Nanobody edits against a carboxymuconolactone decarboxylase-like protein

The target was a carboxymuconolactone decarboxylase-like domain-containing protein, and the sequence used may be just one domain of it. The site was a mostly helical surface with a few adjoining loop residues. Every structure and outcome here was predicted by computation, and none was measured.

Target sequence: MTPDVPDRAALAQLAPRLARLAEETLFGDIWQRPTLSARERSLITLAILASLGWVQQLPWHIAFARQNGLSRDELEELFTHLAFYAGLPAAVTAVGYLPPREEVTPCR

Starting nanobody: EVQLVESGGGQVETGGSLRLSCQASGSVSSIISIAWFRQRPGKEREFVATIFIKNGSTTYGSSVKGRFTISRDNAKSTVYLQMNSLKPEDTAVYYCYAIALFSHSWGQGTQVTVSS

This is the structural model for those sequences.
């Protein structure tokens, strides 16, 4: 059994300086700089996480990417593209964290 | 964690306006950004707008840009969506969605109906 990714309160207790750096510097400063949009930063972050196999971080960052304007189709395309640079196993693993495709368009 | 309560939905005629509210409670200091999504009948949830709580920067979906404005009142822990020039295709359930450090939360949704 591997530990779950700590939530904010748990991280602050386990590693208060790391928690402060994540809150204030990473998300409070870097992610808010206008030179790259939050959408672009989500694409970069997801590509890195998937390529390095840090899959426990994917669910949160997929949700954040959706809030930053990335559609499910765009995320599927990102991981499909990734297969050709980081390998099919990394891409297939990452796709497994996407919500199911919603096939609500009538074809009958 | 973070709880979200939407309000302000209702029925309005084409060309009209509505203002939605999303009040956050719980661990509100951990919130990075709040967004609105909508689910039109028979469609998946669609991104509408996002605001970053700390610096107020905003992003809009292309179908609403220029008509909708997202804003915040940090003292009230509330995010607003001002919807102007409403069209029948804006009819949807509107959901508030918060991303906080290491967590995320949906609201219950509020119905917006735009009649011809």
């Amino acid at each position: 059994m591997t530990p779950d990714v700590p939530d904010r309160a748990a991280l602050a207790q386990l590693a208060p300086r790391l928690a402060r750096l994540a809150e204030e510097t990473l998300f409070g400063d870097i992610w808010q700089r206008p030179t790259l949009s939050a959408r672009e930063r989500s694409l970069i972050t997801l590509a890195i996480l998937a390529s390095l196999g840090w899959v426990q971080q994917l669910p949160w960052h997929i949700a954040f990417a959706r809030q930053n304007g990335l559609s499910r189709d765009e995320l599927e395309e990102l991981f499909t593209h990734l297969a050709f640079y980081a390998g099919l196993p990394a891409a297939v693993t990452a796709v497994g964290y996407l919500p199911p495709r919603e096939e609500v368009t009538p074809c009958r | 964690e973070v709880q979200l309560v939407e309000s302000g939905g209702g029925q309005v005629e084409t060309g009209g306006s509505l203002r939605l509210s999303c009040q956050a409670s719980g661990s509100v200091s951990s919130i990075i950004s709040i967004a609105w999504f909508r689910q039109r009948p028979g469609k998946e949830r669609e991104f509408v707008a996002t605001i970053f709580i700390k610096n107020g920067s905003t992003t809009y979906g292309s179908s609403v840009k220029g008509r909708f404005t997202i804003s915040r009142d940090n003292a009230k822990s509330t995010v607003y969506l001002q919807m102007n020039s409403l069209k029948p295709e804006d009819t949807a359930v509107y959901y508030c969605y918060a991303i906080a450090l290491f967590s995320h939360s949906w609201g219950q949704g509020t119905q917006v109906t735009v009649s011809s």

Residues are numbered sequentially along each chain, without an antibody numbering scheme. All edits were made in the binder, and each trial was compared with the baseline, the best design up to that point.

Trial 1 changed I to V at position 34 in CDR1, where the isoleucine only grazed target Q67. The complex was predicted to be about as stable as before, and the baseline was kept. Valine grazed Q67 too, while binder K54 lost contact with target G28. A small trim at such a marginal contact probably mattered little.

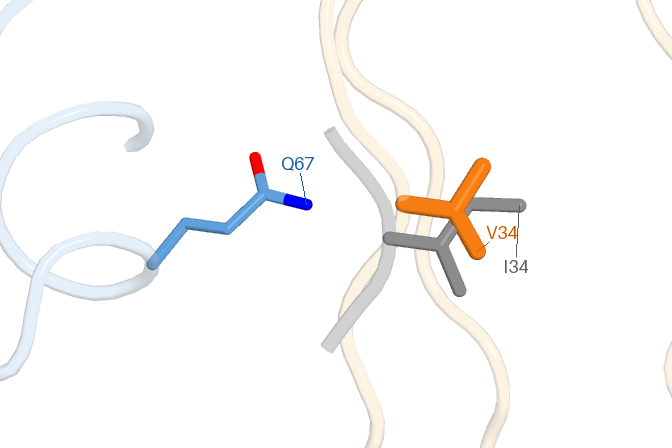
I to V at position 34 beside target Q67, with the old side chain in gray, the new one in orange and target residues in blue. Dashes in these pictures mark polar contacts in a single prediction; only those that persist from model to model count as bonds in the text.

Trial 2 combined I to A at position 32 in CDR1 with L to E at position 101 in CDR3. I32 had rested on target F27, W60 and F64, and L101 on target R8, E23 and F27. The pair was predicted to destabilize the complex greatly and was dropped. No reliable binding pose emerged. Shrinking one group on the aromatic patch and charging another could each have hurt.

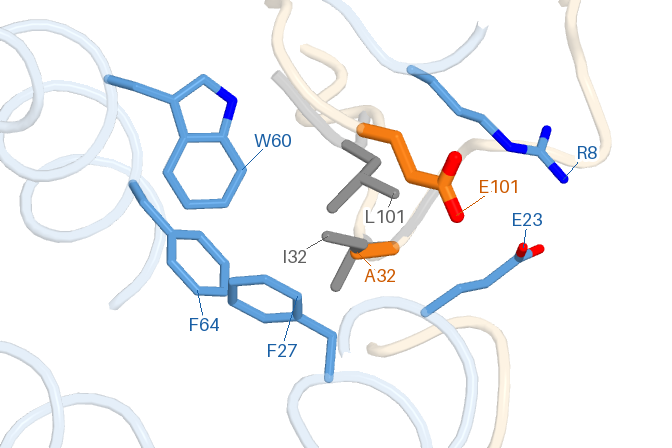
I to A at position 32 and L to E at position 101, overlaid on the baseline pose with target R8, E23, F27, W60 and F64.

Trial 3 made two CDR3 edits, L to F at position 101 and H to S at position 104. The leucine had met target R8, E23 and F27, and the histidine target A63. Predicted stability hardly moved, so the baseline stood. F101 lay against target R8, L11, A22 and F27, S104 found no lasting partner, and binder K54 left target G28. Position 101 apparently had room for another hydrophobic shape.

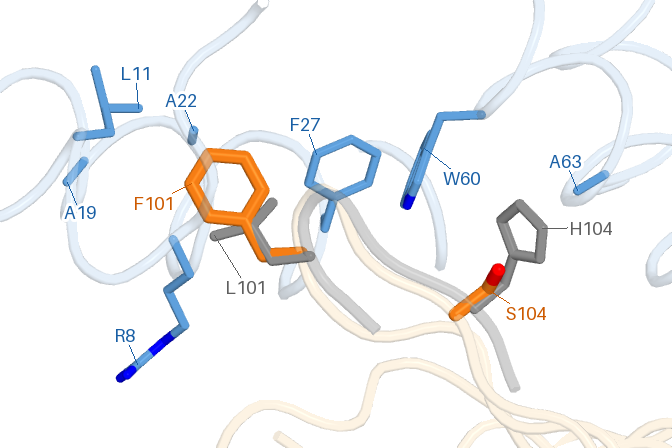
L to F at position 101 and H to S at position 104, with target R8, L11, A22, F27 and A63.

Trial 4 changed S to D at position 30, S to Y at position 33 and A to G at position 35, all in CDR1. S30 had touched target R8, S33 had hydrogen-bonded to target Q67, and A35 had sat against that glutamine. A large destabilization was predicted, and the edits were discarded. The variant could not be placed with confidence. Tyrosine may have crowded Q67, though its effect was not isolated.

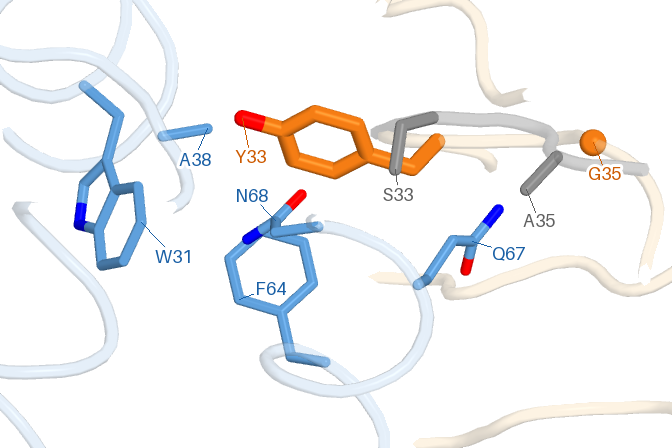
S to Y at position 33 and A to G at position 35, with target F64, Q67 and N68.

Trial 5 brought together S to D at position 29, F to L at position 52 and H to K at position 104. S29 had skimmed target R8 and E23, F52 in CDR2 had covered target Q32, A38 and F64, and H104 had touched target A63. The set was predicted to destabilize the complex and was not kept. Its pose was uncertain. Losing the broad ring at 52 was one plausible cause, and the new charges were another.

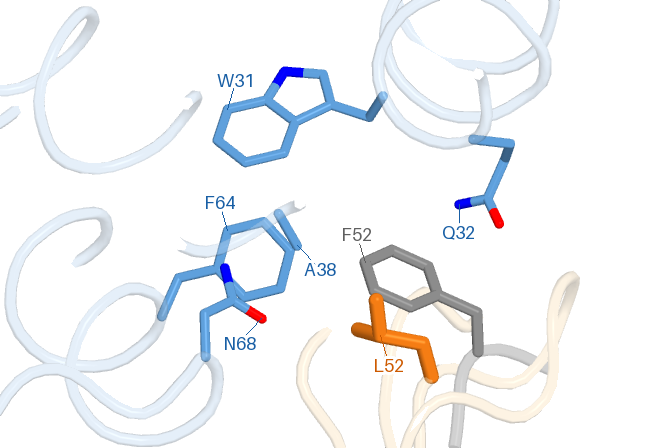
F to L at position 52, with target Q32, A38 and F64.

Trial 6 changed F to G at position 102 and S to F at position 103 in CDR3. F102 had leaned on target D7 and L11, and the S103 backbone had hydrogen-bonded to target W60. These edits were predicted to destabilize the complex, leaving the baseline in place. No dependable pose was found. A ring moved one step along the loop would likely point elsewhere and leave L11 uncovered.

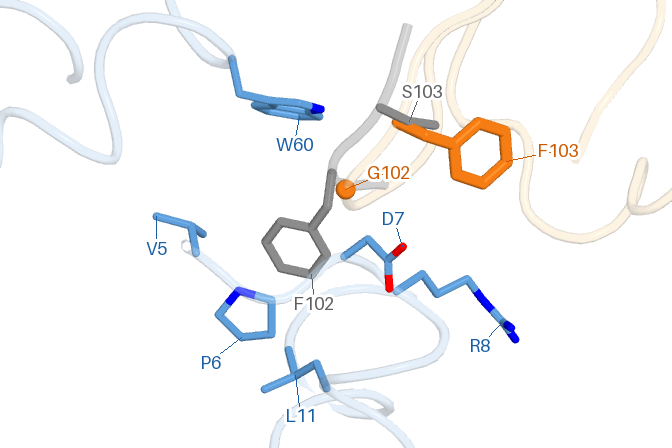
F to G at position 102 and S to F at position 103, with target D7, L11 and W60.

Trial 7 paired I to M at position 99 with F to Y at position 102. I99, in CDR3, had lain across target W60, A63, F64 and Q67, with a backbone hydrogen bond to Q67, and F102 had met target D7 and L11. Together they were predicted to stabilize the complex greatly, and the variant became the baseline.

M99 kept the same neighbours without that hydrogen bond. Y102 added target V5, Q57 and W60 to its contacts and hydrogen-bonded to Q57. Binder T50 reached target Q67, and binder L101 formed a backbone-to-backbone hydrogen bond with target R8. Meanwhile, binder S33 lost its backbone bond to Q67 and binder H104 left target A63. The tyrosine's wider reach may have helped, but this trial could not divide the credit.

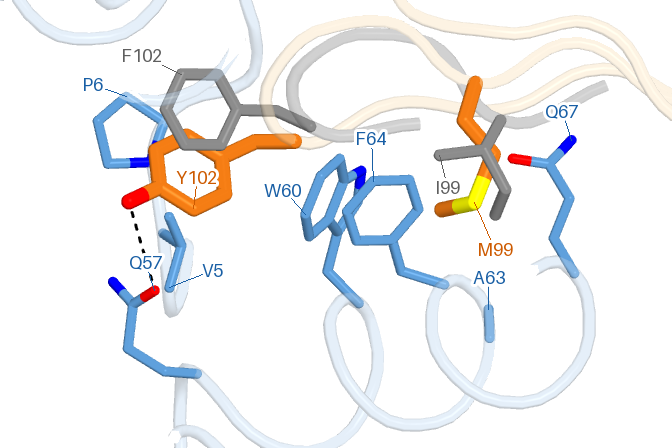
I to M at position 99 and F to Y at position 102, with target V5, Q57, W60, A63, F64 and Q67.

Trial 8 changed S to E at position 30, I to A at position 34 and Y to F at position 102. S30 had touched target R8, I34 had grazed target Q67, and Y102 had held the hydrogen bond to target Q57. The prediction was a much less stable complex, and the baseline remained. With no trustworthy pose, the cause was unclear. The lost hydroxyl could have contributed, as could hollowing out position 34, which usually faces a nanobody's core.

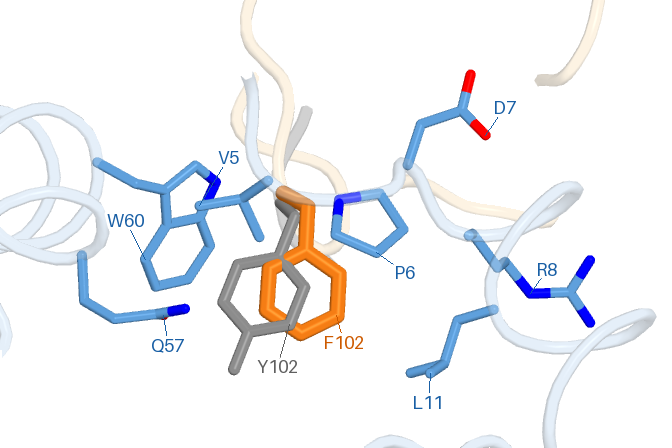
Y to F at position 102, with target V5, D7, L11, Q57 and W60.

Trial 9 combined I to L at position 32, N to F at position 55 and L to M at position 101. I32 had contacted target F27, W60 and F64, and N55 in CDR2 had hydrogen-bonded to target Q32. L101 had met target R8, A22, E23 and F27. The combination was predicted to destabilize the complex and was set aside. M101 kept those contacts and added target A19, but L32 lost F64 and F55 touched Q32 without hydrogen bonding. Binder Y97 also lost its backbone bond to target Q67. These losses probably outweighed the gain.

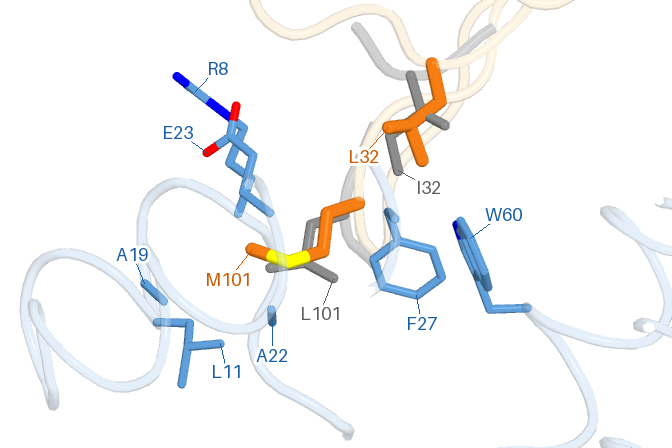
I to L at position 32 and L to M at position 101, with target R8, A19, A22, E23, F27 and W60.

Trial 10 changed I to R at position 34, F to L at position 52 and N to L at position 55. I34 had been at the fringe of target Q67, F52 against target Q32, A38 and F64, and N55 bonded to Q32. The complex was predicted to be severely destabilized, and nothing was carried forward. No pose was convincing. A possibly buried charge, a missing ring and a lost polar side chain were all candidate causes.

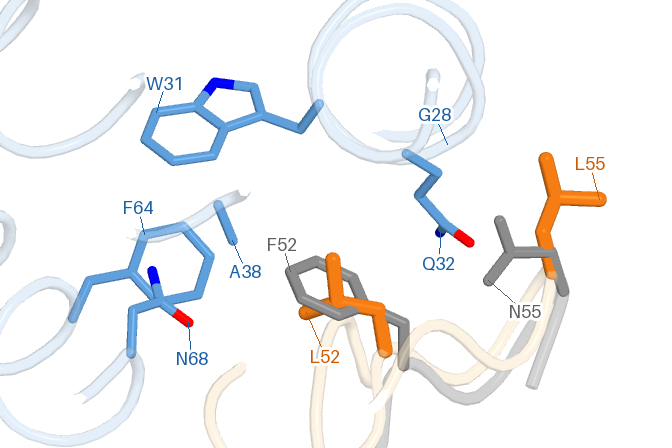
F to L at position 52 and N to L at position 55, with target Q32, A38 and F64.

Trial 11 changed only S to E at position 103, where the serine had bonded to target W60 through its backbone. Predicted stability was essentially unchanged, as was the baseline. E103 kept that bond and touched target D7, bringing like charges together. The added contact and the repulsion may have offset each other.

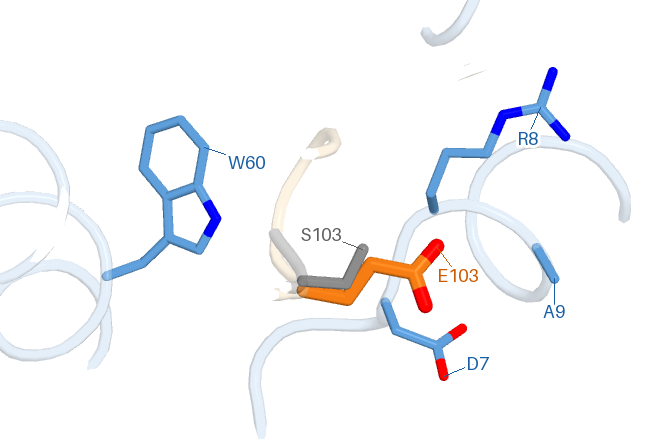
S to E at position 103, with target D7, R8 and W60.

Trial 12 tested Y to F at position 102 alone. The tyrosine had touched target V5, D7, L11, Q57 and W60 and hydrogen-bonded to Q57. Removing its hydroxyl was predicted to destabilize the complex, so Y102 stayed. Phenylalanine retained V5, D7 and L11 but lost Q57 and W60. The hydroxyl seemed to anchor the ring in this baseline, suggesting that tyrosine supplied at least part of the gain in trial 7.

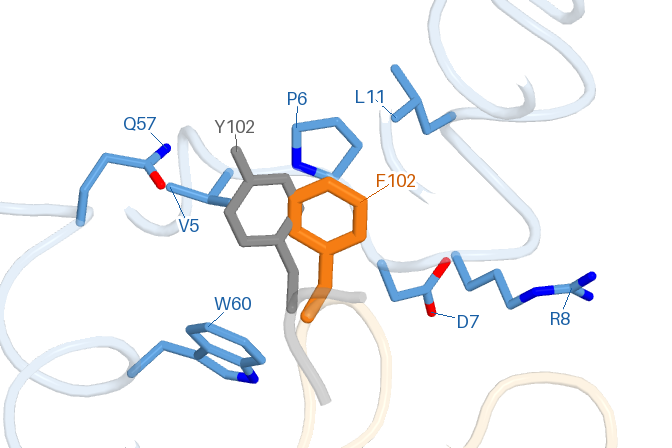
Y to F at position 102, with target V5, D7, L11, Q57 and W60.

Trial 13 joined I to N at position 32 with H to S at position 104. I32 had sat on target F27, W60 and F64, while H104 no longer had a consistent partner. A less stable complex was predicted, and both edits were dropped. N32 only brushed target F27, Q32 and F64, and S104 stayed free. Binder N55 and Y97 lost their backbone bonds to target Q32 and Q67, respectively. A polar amide on the aromatic patch was the likelier cause, since S104 had been tolerated in trial 3.

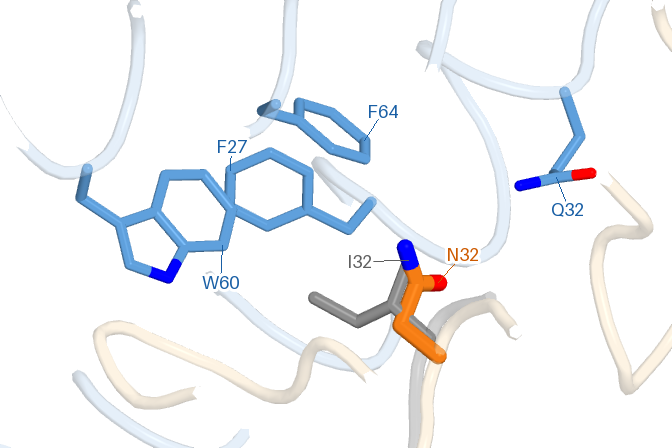
I to N at position 32, with target F27, Q32, W60 and F64.

Trial 14 changed L to R at position 101. The leucine had nestled among target R8, A22, E23 and F27, with its backbone bonded to R8. This edit was predicted to destabilize the complex sharply and was rejected. The variant had no well-defined pose. Arginine probably suited neither the nonpolar surface nor the positive charge of R8, even with acidic E23 nearby.

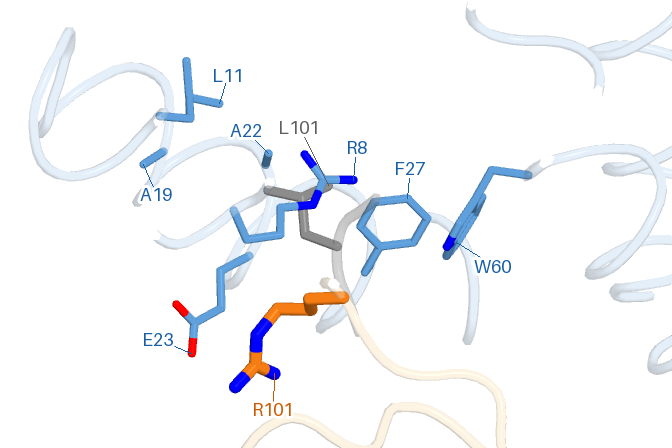
L to R at position 101, with target R8, A22, E23 and F27.

Trial 15 changed K to T at position 54 in CDR2, where the lysine had lain against target G28. Threonine was predicted to destabilize the complex, and lysine was retained. T54 made only glancing contact with target G28 and Q32. It may have been too short, although losing the G28 contact had carried no evident cost in trials 1 and 3.

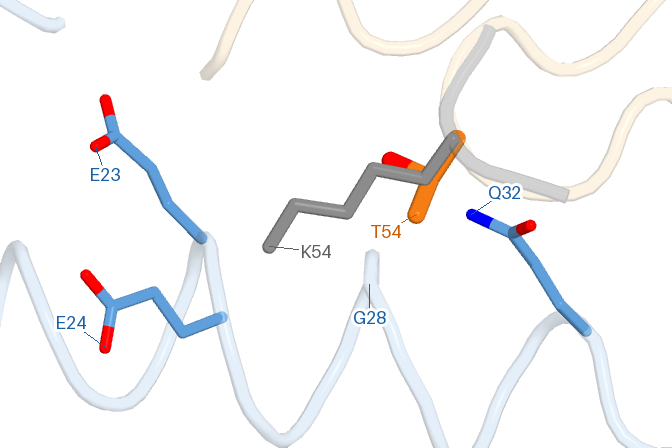
K to T at position 54, with target G28 and Q32.

Trial 16 combined N to S at position 55, L to P at position 101 and S to E at position 103. N55 had hydrogen-bonded to target Q32, L101 had met target R8, A22, E23 and F27, and the S103 backbone had bonded to target W60. The set was predicted to stabilize the complex, and all three edits entered the baseline.

S55 still hydrogen-bonded to Q32, though no longer to its backbone. P101 rested on E23 and F27 and kept the backbone bond with R8. E103 held on to W60 and formed a salt bridge with R8, while remaining near target D7. Binder S27 gained a hydrogen bond to R8, and binder Y102 lost target Q57. Because E103 alone had made no difference, proline may have shaped the loop to allow the salt bridge, but no trial isolated that effect.

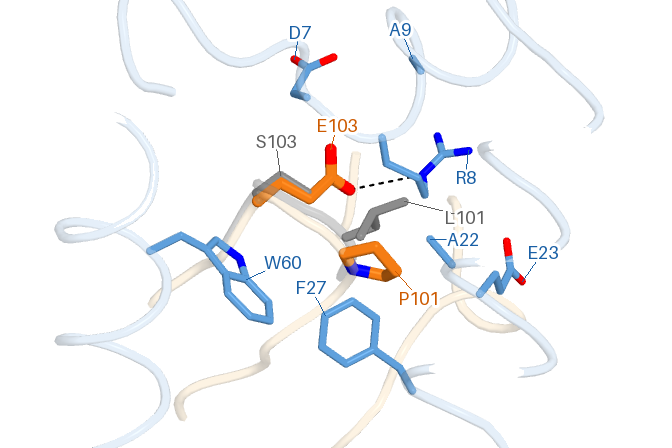
L to P at position 101 and S to E at position 103, with target D7, R8, E23, F27 and W60.

Trial 17 changed A to L at position 100 in CDR3, where the alanine had contributed a backbone hydrogen bond to target W60. Leucine was predicted to stabilize the complex and was carried forward. It kept that bond and reached target R8. Binder S30 gained a hydrogen bond to target E23, and binder E103 was no longer close to target D7. The larger side chain probably filled space along the arginine's nonpolar stem and helped settle the loop.

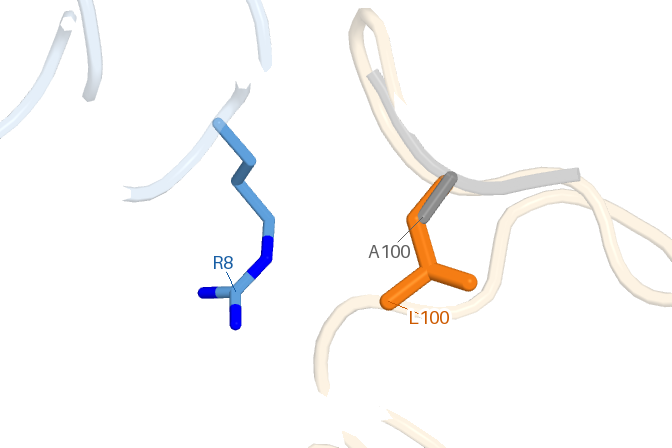
A to L at position 100, with target R8.

Trial 18 changed S to D at position 33, S to T at position 55 and T to V at position 59. S33 had hydrogen-bonded to target Q67 and S55 to target Q32, while T59 in CDR2 had skimmed target N68. The edits were predicted to destabilize the complex greatly, and the baseline held. No credible pose resulted. A charge pressed against Q67 was a plausible cause, but the other edits could not be excluded.

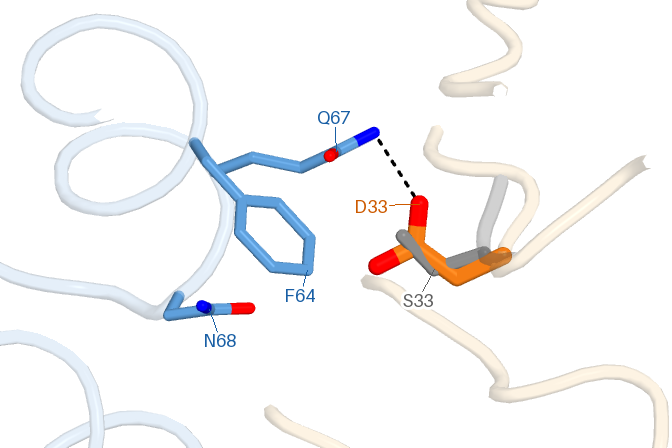
S to D at position 33, with target F64, Q67 and N68.

The best design overall came from trial 17 and carried S55, M99, L100, P101, Y102 and E103. It was predicted to form a far more stable complex than the starting nanobody, with a confidently modelled interface.

Final nanobody: EVQLVESGGGQVETGGSLRLSCQASGSVSSIISIAWFRQRPGKEREFVATIFIKSGSTTYGSSVKGRFTISRDNAKSTVYLQMNSLKPEDTAVYYCYAMLPYEHSWGQGTQVTVSS

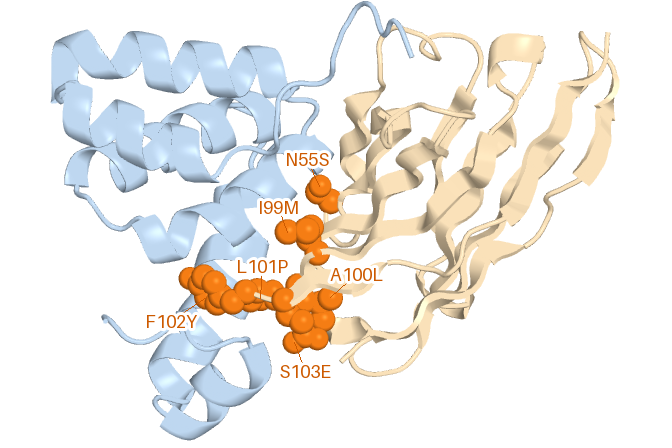
The whole final complex, with the target in pale blue, the binder in pale orange and side chains that differ from the start as orange spheres.

Overall, the predictions favored hydrophobic cover for target F27, W60 and F64, supplied by binder I32, F52, M99 and P101. Around target R8, they favored leucine at binder position 100, with glutamate at 103 in the company of S55 and P101. Tyrosine was preferred to phenylalanine at 102, although in the final model it lay on target D7, L11 and F27 without the Q57 bond. Small, neutral polar side chains at binder positions 33 and 55 served target Q67 and Q32, and the long lysine was preferred to threonine at 54.

The clearest things to avoid, by prediction, were arginine at binder position 101, threonine at 54 and loss of the hydroxyl at 102. Combined edits also argued, less directly, against a small or polar residue at 32, an acid at 101, loss of the ring at 52, bulk or charge at 33, and hydrophobic side chains at 55.